Biochemist: The target is a DUF4258 domain-containing protein from the Parcubacteria group.

Target sequence: MKFDSPYGIVTLTNERKAHILTFHPDVKNCFHHFAETLANPNIAISSAHNPSVVICYRFLARRKKYLAIVVRTGAHPFILTAYLAKKPKRSIL

Starting minibinder: MTLEEVKKIAKEKYGITPKKFEEILSRKGAKEKFDKLFEYYRKKGTGGPEENAINLIEEFLILLQ

Computed backbone of the complex, before any changes:
């Protein structure tokens, strides 16, 4: 799957989708939100330990949680993982 | 991918010394999360050992919070 974003065309591979469902099974019904989250993120936070990693957030009102999509930016941007969170994370130190 | 390769990458690319690495793993629930991710990347990681280690470390650090 491919998504437009401020970071270019972002790829979600079948392997990365399977990884997300293994570690974050509550994302299984949120994949239809990925396009809007990546195209127009409500909040985007760079990782403090790797500025090439950005977390794109969108609040899902019905779930009362943020969808967080972790993108490795660069020449071939891809989704590293995704999860649901009560609030956006601060940069990791 | 081996644990030694992960520790080497953590030090070289993320500045996580062996002492800091052990401190991080001692945090509540951290070792269990690390072990599950390590086993996934060891058995099912599709990249080379260095790429798998980088992905493991970045995902682990994001999930620690």

Structural biologist: The structures and binding effects, however plausible, are predictions rather than measurements.

Biochemist: How would binding shift if the binder took on p.Tyr40Arg, p.Thr46Asn and p.Gln65Ile?

Structural biologist: It is predicted to weaken greatly, so the starting design remains our reference. There, Tyr40 hydrogen-bonds to target Glu15 and lies against His19 and Phe23, while Thr46 touches target Glu15 and Gln65 target Lys89. The candidate cannot be placed reliably, and no single replacement can be blamed.

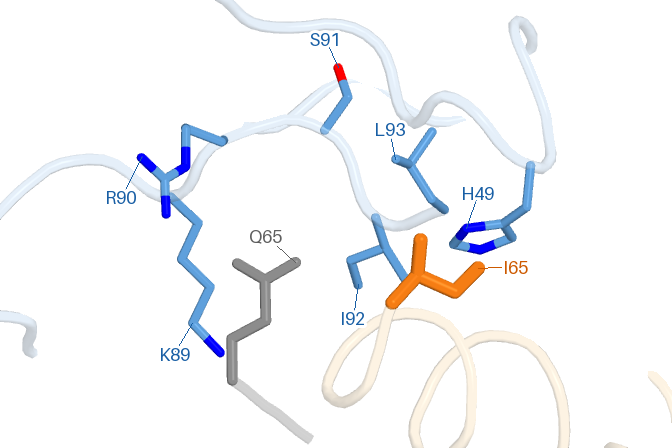
The p.Gln65Ile replacement overlaid on the earlier pose near target Lys89, with the old side chain gray, the new orange and target residues blue. Here and below, any dashes link polar atoms that lie close in one sampled model; the text goes by what most predictions agree on, which may be fewer bonds.

Biochemist: Is the p.Tyr41Phe candidate predicted to be the better binder?

Structural biologist: No, predicted worse. This helix 3 ring still rests against target Arg16 and His19, but without its hydroxyl it loses the hydrogen bond to Arg16, a likely cause. Binder Ile16 gains target Leu93, while helix 4 loses contacts, including a hydrogen bond to target Asn50.

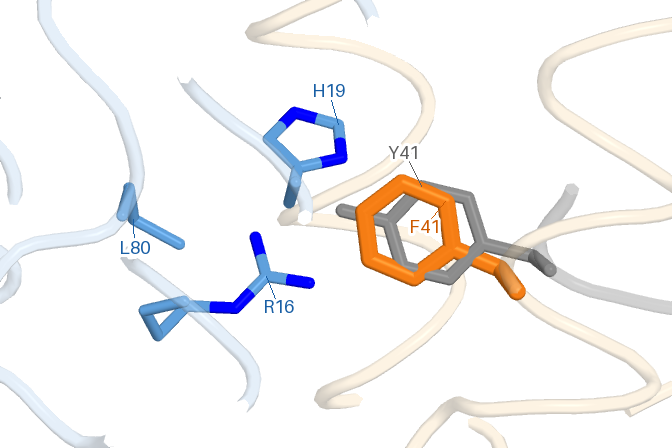
The p.Tyr41Phe replacement beside target Arg16 and His19.

Biochemist: Do p.Lys8Gln and p.Leu63His compromise binding relative to the reference?

Structural biologist: No, predicted binding matches it, and neither is kept. Binder position 8 has no stable target contact either way. Leu63 sits against target His24 and Tyr83; histidine keeps Tyr83 and hydrogen-bonds to His24, perhaps an even trade.

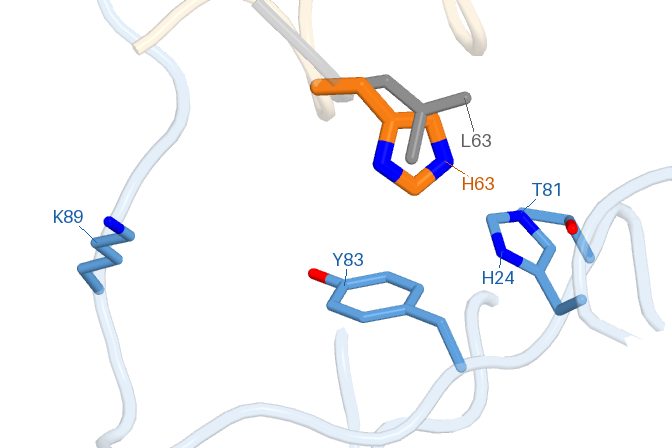
The p.Leu63His replacement beside target His24 and Tyr83.

Biochemist: Can you tell me how binding shifts, if at all, with p.Lys44Arg and p.Leu61His?

Structural biologist: It shifts downward in the prediction. Either residue at binder position 44 only grazes target Glu15. Leu61 leans on target His49, whereas the more polar histidine meets target Leu93 instead. That exchange may be the cost, though it isn't isolated.

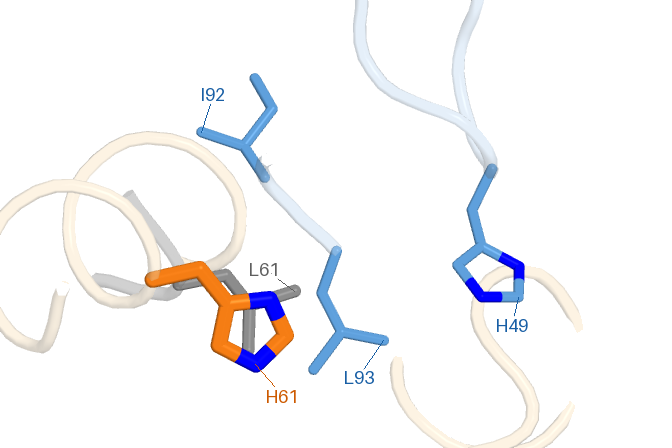
The p.Leu61His replacement with target His49 and Leu93.

Biochemist: Following p.Tyr40Trp and p.Gly48Ser, how does the binder compare with the reference?

Structural biologist: It is predicted to bind better and becomes the reference. Trp40 gives up the hydrogen bond to target Glu15 but spreads its larger ring across Glu15, His19 and Phe23. Binder loop position 48 makes no lasting target contact before or after. The credit belongs to the pair.

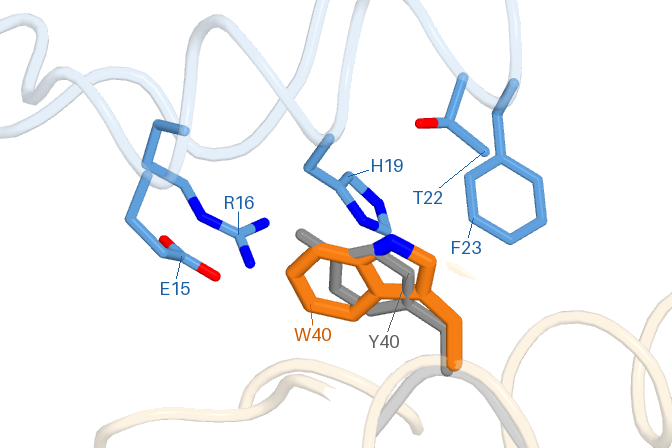
The p.Tyr40Trp replacement with target Glu15, His19 and Phe23.

Biochemist: How would binding shift if the binder took on p.Glu58Asp?

Structural biologist: It is expected to strengthen, so Asp58 is carried forward. This helix 4 residue keeps the hydrogen bond to target Asn50 and the salt bridge to Arg72, and now also touches Val53. A shorter side chain seems to fit this spot more snugly.

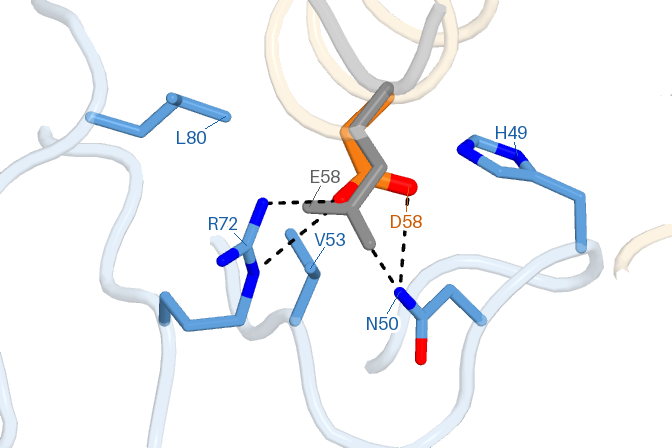
The p.Glu58Asp replacement among target Asn50, Val53 and Arg72.

Biochemist: Is the p.Glu51Gln candidate predicted to be the better binder?

Structural biologist: No, predicted comparable, and the reference stands. Neither side chain steadily engages the target, which may be why removing the charge matters little.

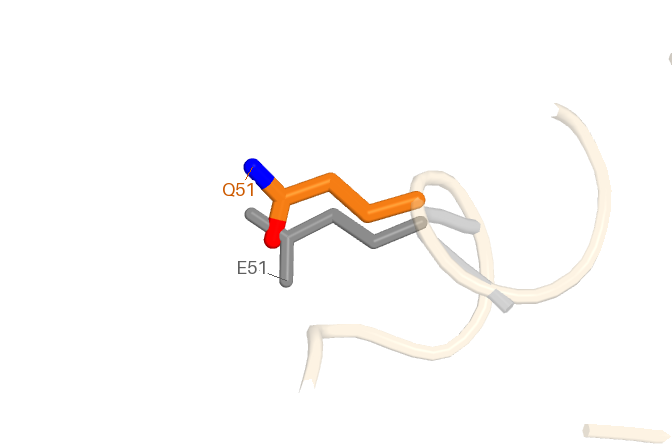
The p.Glu51Gln replacement, with no target residue near enough to draw.

Biochemist: Does p.Trp40Val compromise binding relative to the reference?

Structural biologist: Yes, predicted binding suffers. Valine reaches target Phe23 but no longer His19, and binder Tyr41 stops packing against target Arg16. Binder Glu59 gains a hydrogen bond to target Thr81, apparently too little to offset losing the broad aromatic surface.

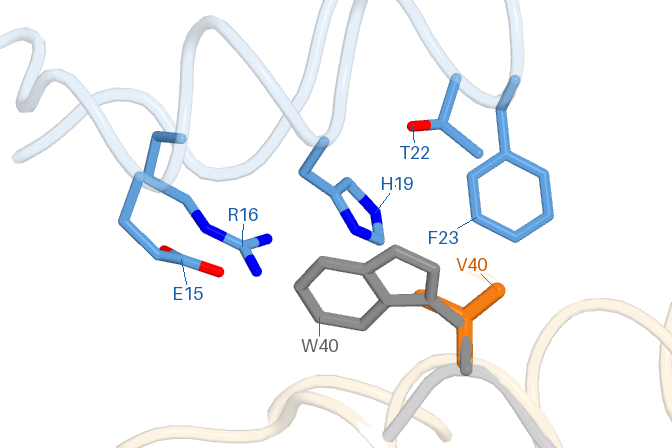
The p.Trp40Val replacement beside target His19 and Phe23.

Biochemist: Can you tell me how binding shifts, if at all, with p.Ala10Leu, p.Glu51Gln and p.Ile62Val?

Structural biologist: Predicted binding shifts upward, and all three enter the reference. Val62 covers the same hydrophobic target patch as isoleucine: Ile55, Val70 and Tyr83. Position 10 still lacks stable target contact, and Gln51 now brushes target Arg72. Binder Glu59 gains packing against target Leu80, while Gln65 loses its packing against target Lys89. These small changes don't clearly explain the gain.

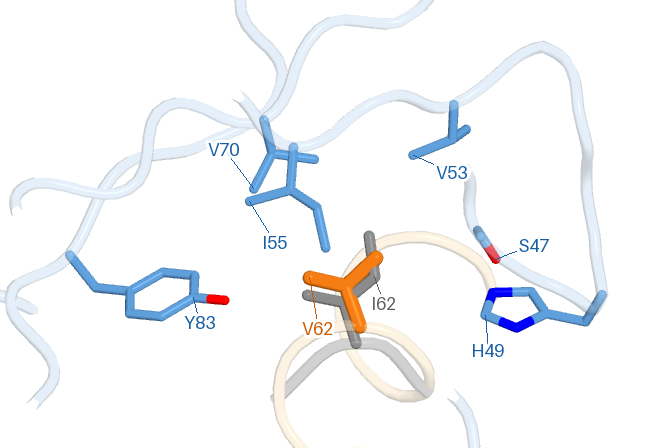
The p.Ile62Val replacement among target Ile55, Val70 and Tyr83.

Biochemist: Following p.Tyr14Asn, p.Trp40Asp and p.Asp58Trp, how does the binder compare with the reference?

Structural biologist: It is predicted to bind far worse, with no trustworthy pose. The replacements remove the rings lying on target His49 and on His19 and Phe23, and put bulk where aspartate pairs with target Arg72. Any of these could contribute.

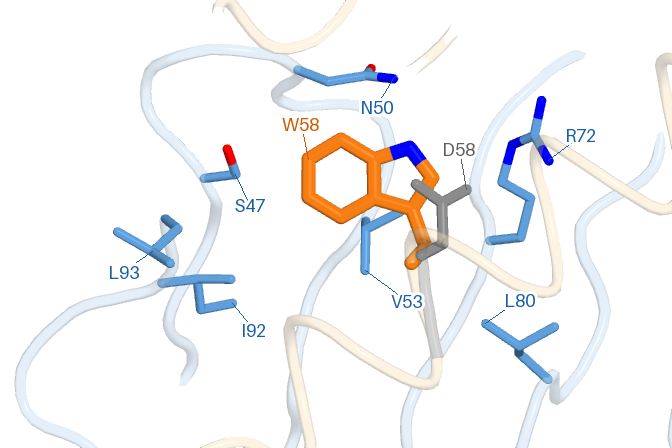
The p.Asp58Trp replacement with target Asn50, Val53 and Arg72.

Biochemist: How would binding shift if the binder took on p.Glu59Thr and p.Val62Ile?

Structural biologist: It is expected to weaken sharply, leaving the binding geometry uncertain. Glu59 hydrogen-bonds to target His19 and Thr81, which threonine may be too short to bridge. Isoleucine at 62 fits the hydrophobic patch in earlier designs, so suspicion falls mainly on position 59.

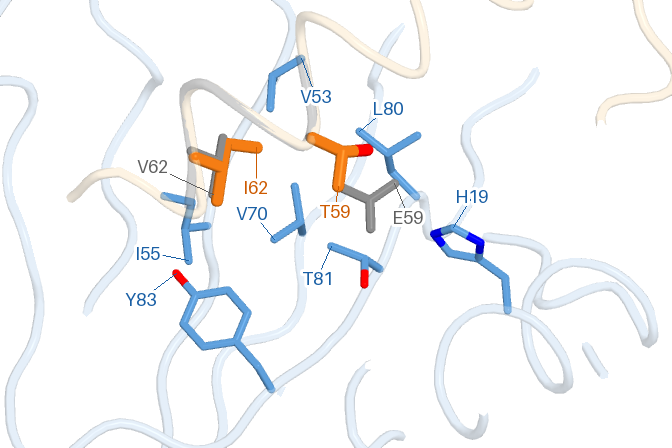
The p.Glu59Thr and p.Val62Ile replacements overlaid on the earlier pose near target His19, Thr81 and Tyr83.

Biochemist: Is the p.Trp40Tyr candidate predicted to be the better binder?

Structural biologist: No, predicted comparable, so Trp40 stays. Tyrosine also covers target His19 and Phe23 and restores the hydrogen bond to Glu15. Either ring seems to serve, which cautions against crediting tryptophan alone for its earlier gain alongside Ser48.

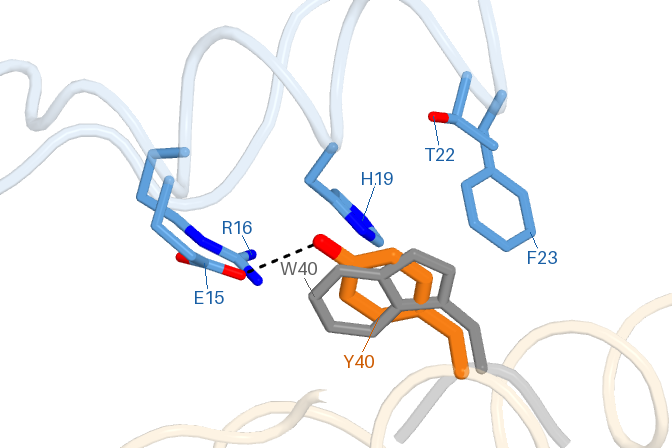
The p.Trp40Tyr replacement with target Glu15, His19 and Phe23.

Biochemist: Does p.Asp58Ile compromise binding relative to the reference?

Structural biologist: No, it matches it in the prediction, and Asp58 stays. Isoleucine forfeits the hydrogen bond to target Asn50 and the salt bridge, but nestles against target Val53, Arg72 and Leu80. Binder Gln51 now hydrogen-bonds to Arg72 and Tyr14 reaches target Leu93, while binder Glu59 and Leu61 lose target Leu80 and His49, respectively. The new contacts apparently make up for the old.

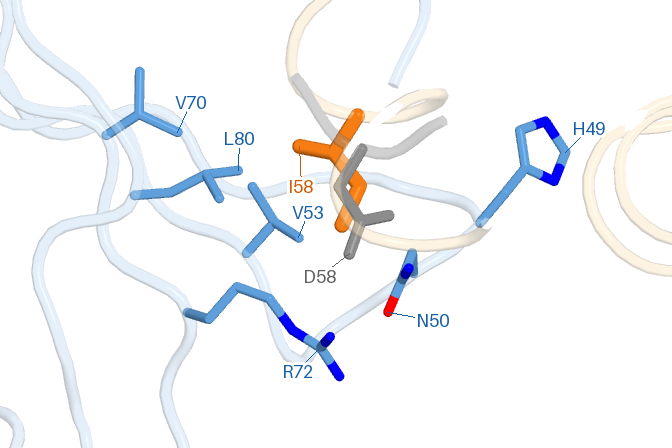
The p.Asp58Ile replacement among target Val53, Arg72 and Leu80.

Biochemist: Can you tell me how binding shifts, if at all, with p.Gln65Thr?

Structural biologist: It isn't predicted to shift, and the reference stands. The terminal Gln65 has a backbone hydrogen bond with target Lys89, which threonine only skims, so that bond seems to contribute little.

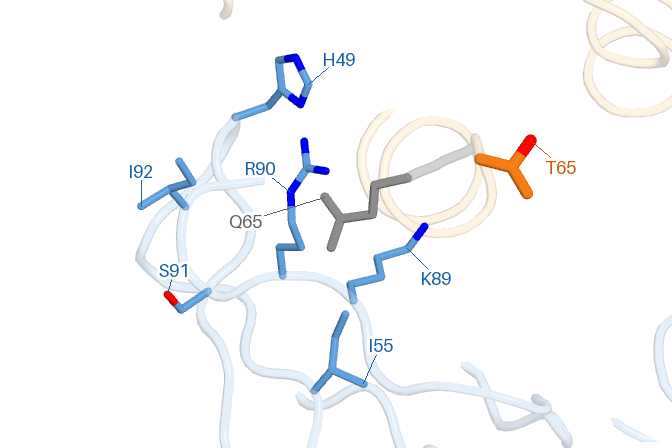
The p.Gln65Thr replacement near target Lys89.

Biochemist: Following p.Glu59His and p.Leu63Gln, how does the binder compare with the reference?

Structural biologist: Its computed binding is far worse, and no dependable complex emerges. Histidine may not reproduce glutamate's bonds to target His19 and Thr81, and glutamine puts a polar amide where leucine meets target His24 and Tyr83. Their effects can't be separated here.

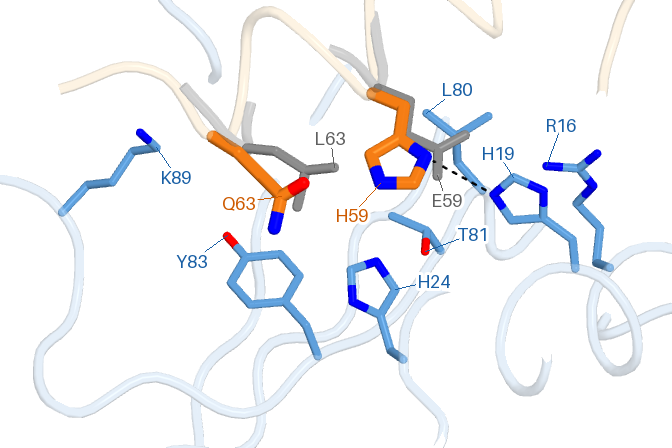
The p.Glu59His and p.Leu63Gln replacements with target His19, His24, Thr81 and Tyr83.

Biochemist: How would binding shift if the binder took on p.Tyr14Ser and p.Gln65Leu?

Structural biologist: It is predicted to weaken. Tyr14, in helix 1, rests against target His49, which little serine scarcely reaches. Leu65 trades the backbone hydrogen bond with target Lys89 for packing. Since position 65 tolerates threonine, the missing ring is the likelier cause.

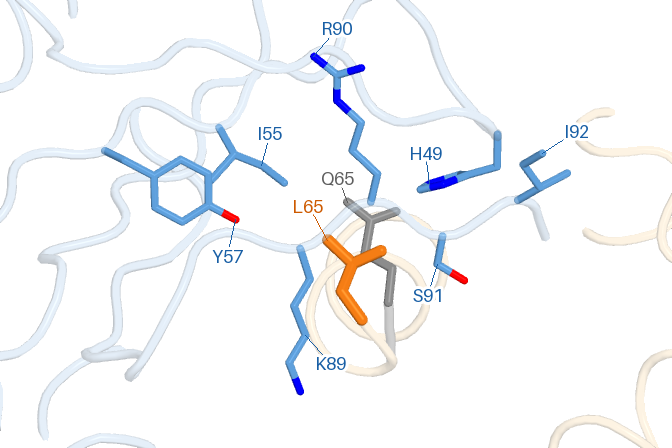
The p.Gln65Leu replacement near target Lys89 and Ile92.

Biochemist: Is the candidate with p.Asp58Leu, p.Glu59Met and p.Leu63Met predicted to be the better binder?

Structural biologist: No, predicted far worse, with no reliable placement. Helix 4 loses the carboxylates facing target Arg72, His19 and Thr81, and the leucine against target His24 and Tyr83. Positions 58 and 63 each tolerate another residue, which points tentatively to Met59, a poor hydrogen-bonding partner.

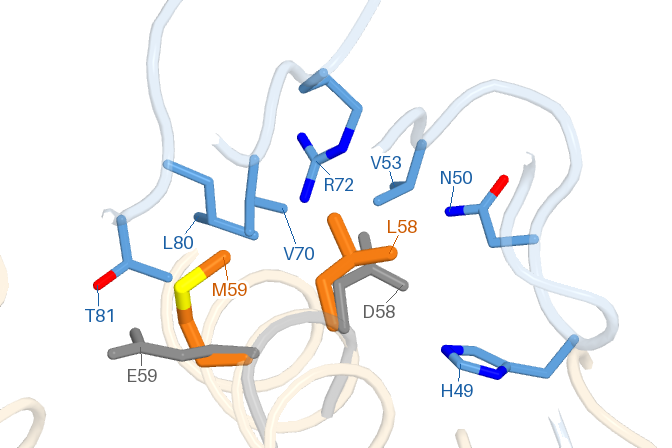
The p.Asp58Leu and p.Glu59Met replacements overlaid on the earlier pose near target Arg72, Leu80 and Thr81.

Biochemist: Does p.Glu59Ser compromise binding relative to the reference?

Structural biologist: Yes, severely in the prediction; this replacement alone leaves no convincing pose. Glu59 lies against target His19, Leu80 and Thr81, hydrogen-bonding to the histidine and threonine. Its reach and carboxylate probably both matter, a combination that serine, threonine, histidine and methionine all lack.

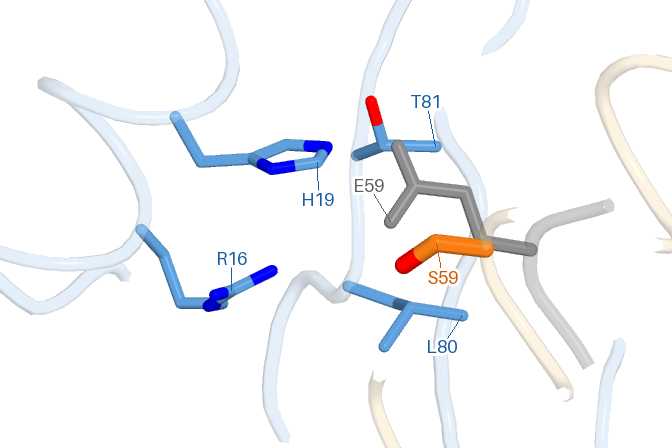
The p.Glu59Ser replacement with target His19, Leu80 and Thr81.

Biochemist: Which design comes out best overall?

Structural biologist: The one carrying p.Ala10Leu, p.Tyr40Trp, p.Gly48Ser, p.Glu51Gln, p.Glu58Asp and p.Ile62Val. It is predicted to bind far better than the start, with a confidently modelled interface.

Final sequence: MTLEEVKKILKEKYGITPKKFEEILSRKGAKEKFDKLFEWYRKKGTGSPEQNAINLIDEFLVLLQ

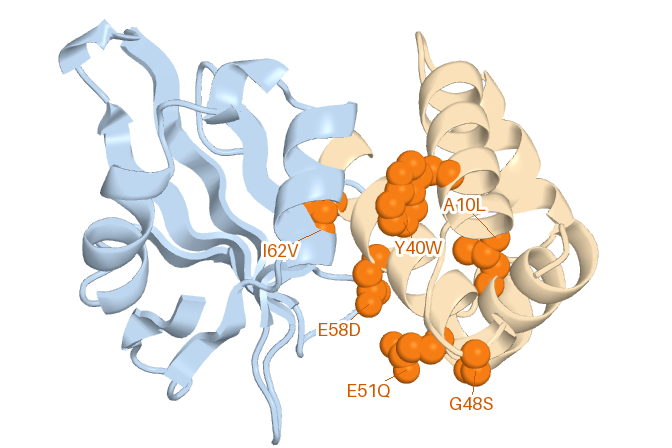
The final complex, with the target pale blue, the binder pale orange and side chains that differ from the start as orange spheres.

Biochemist: What does this target want from a binder?

Structural biologist: Above all, the predictions favor glutamate at binder position 59, bridging target His19 and Thr81. On helix 3 they favor tryptophan or tyrosine at 40, over target His19 and Phe23, and tyrosine at 41, hydrogen-bonded to target Arg16.

Position 58 suits a compact residue touching target Val53 and Arg72, either aspartate or isoleucine. Valine or isoleucine at 62 covers target Ile55, Val70 and Tyr83, and leucine or histidine at 63 meets target His24. Less certainly, binder Tyr14 and Leu61 are worth keeping against target His49.

The predictions argue against replacing Glu59, shrinking the ring at 40 or removing the hydroxyl at 41. Charged residues at 40 also look risky, though they appear only alongside other replacements.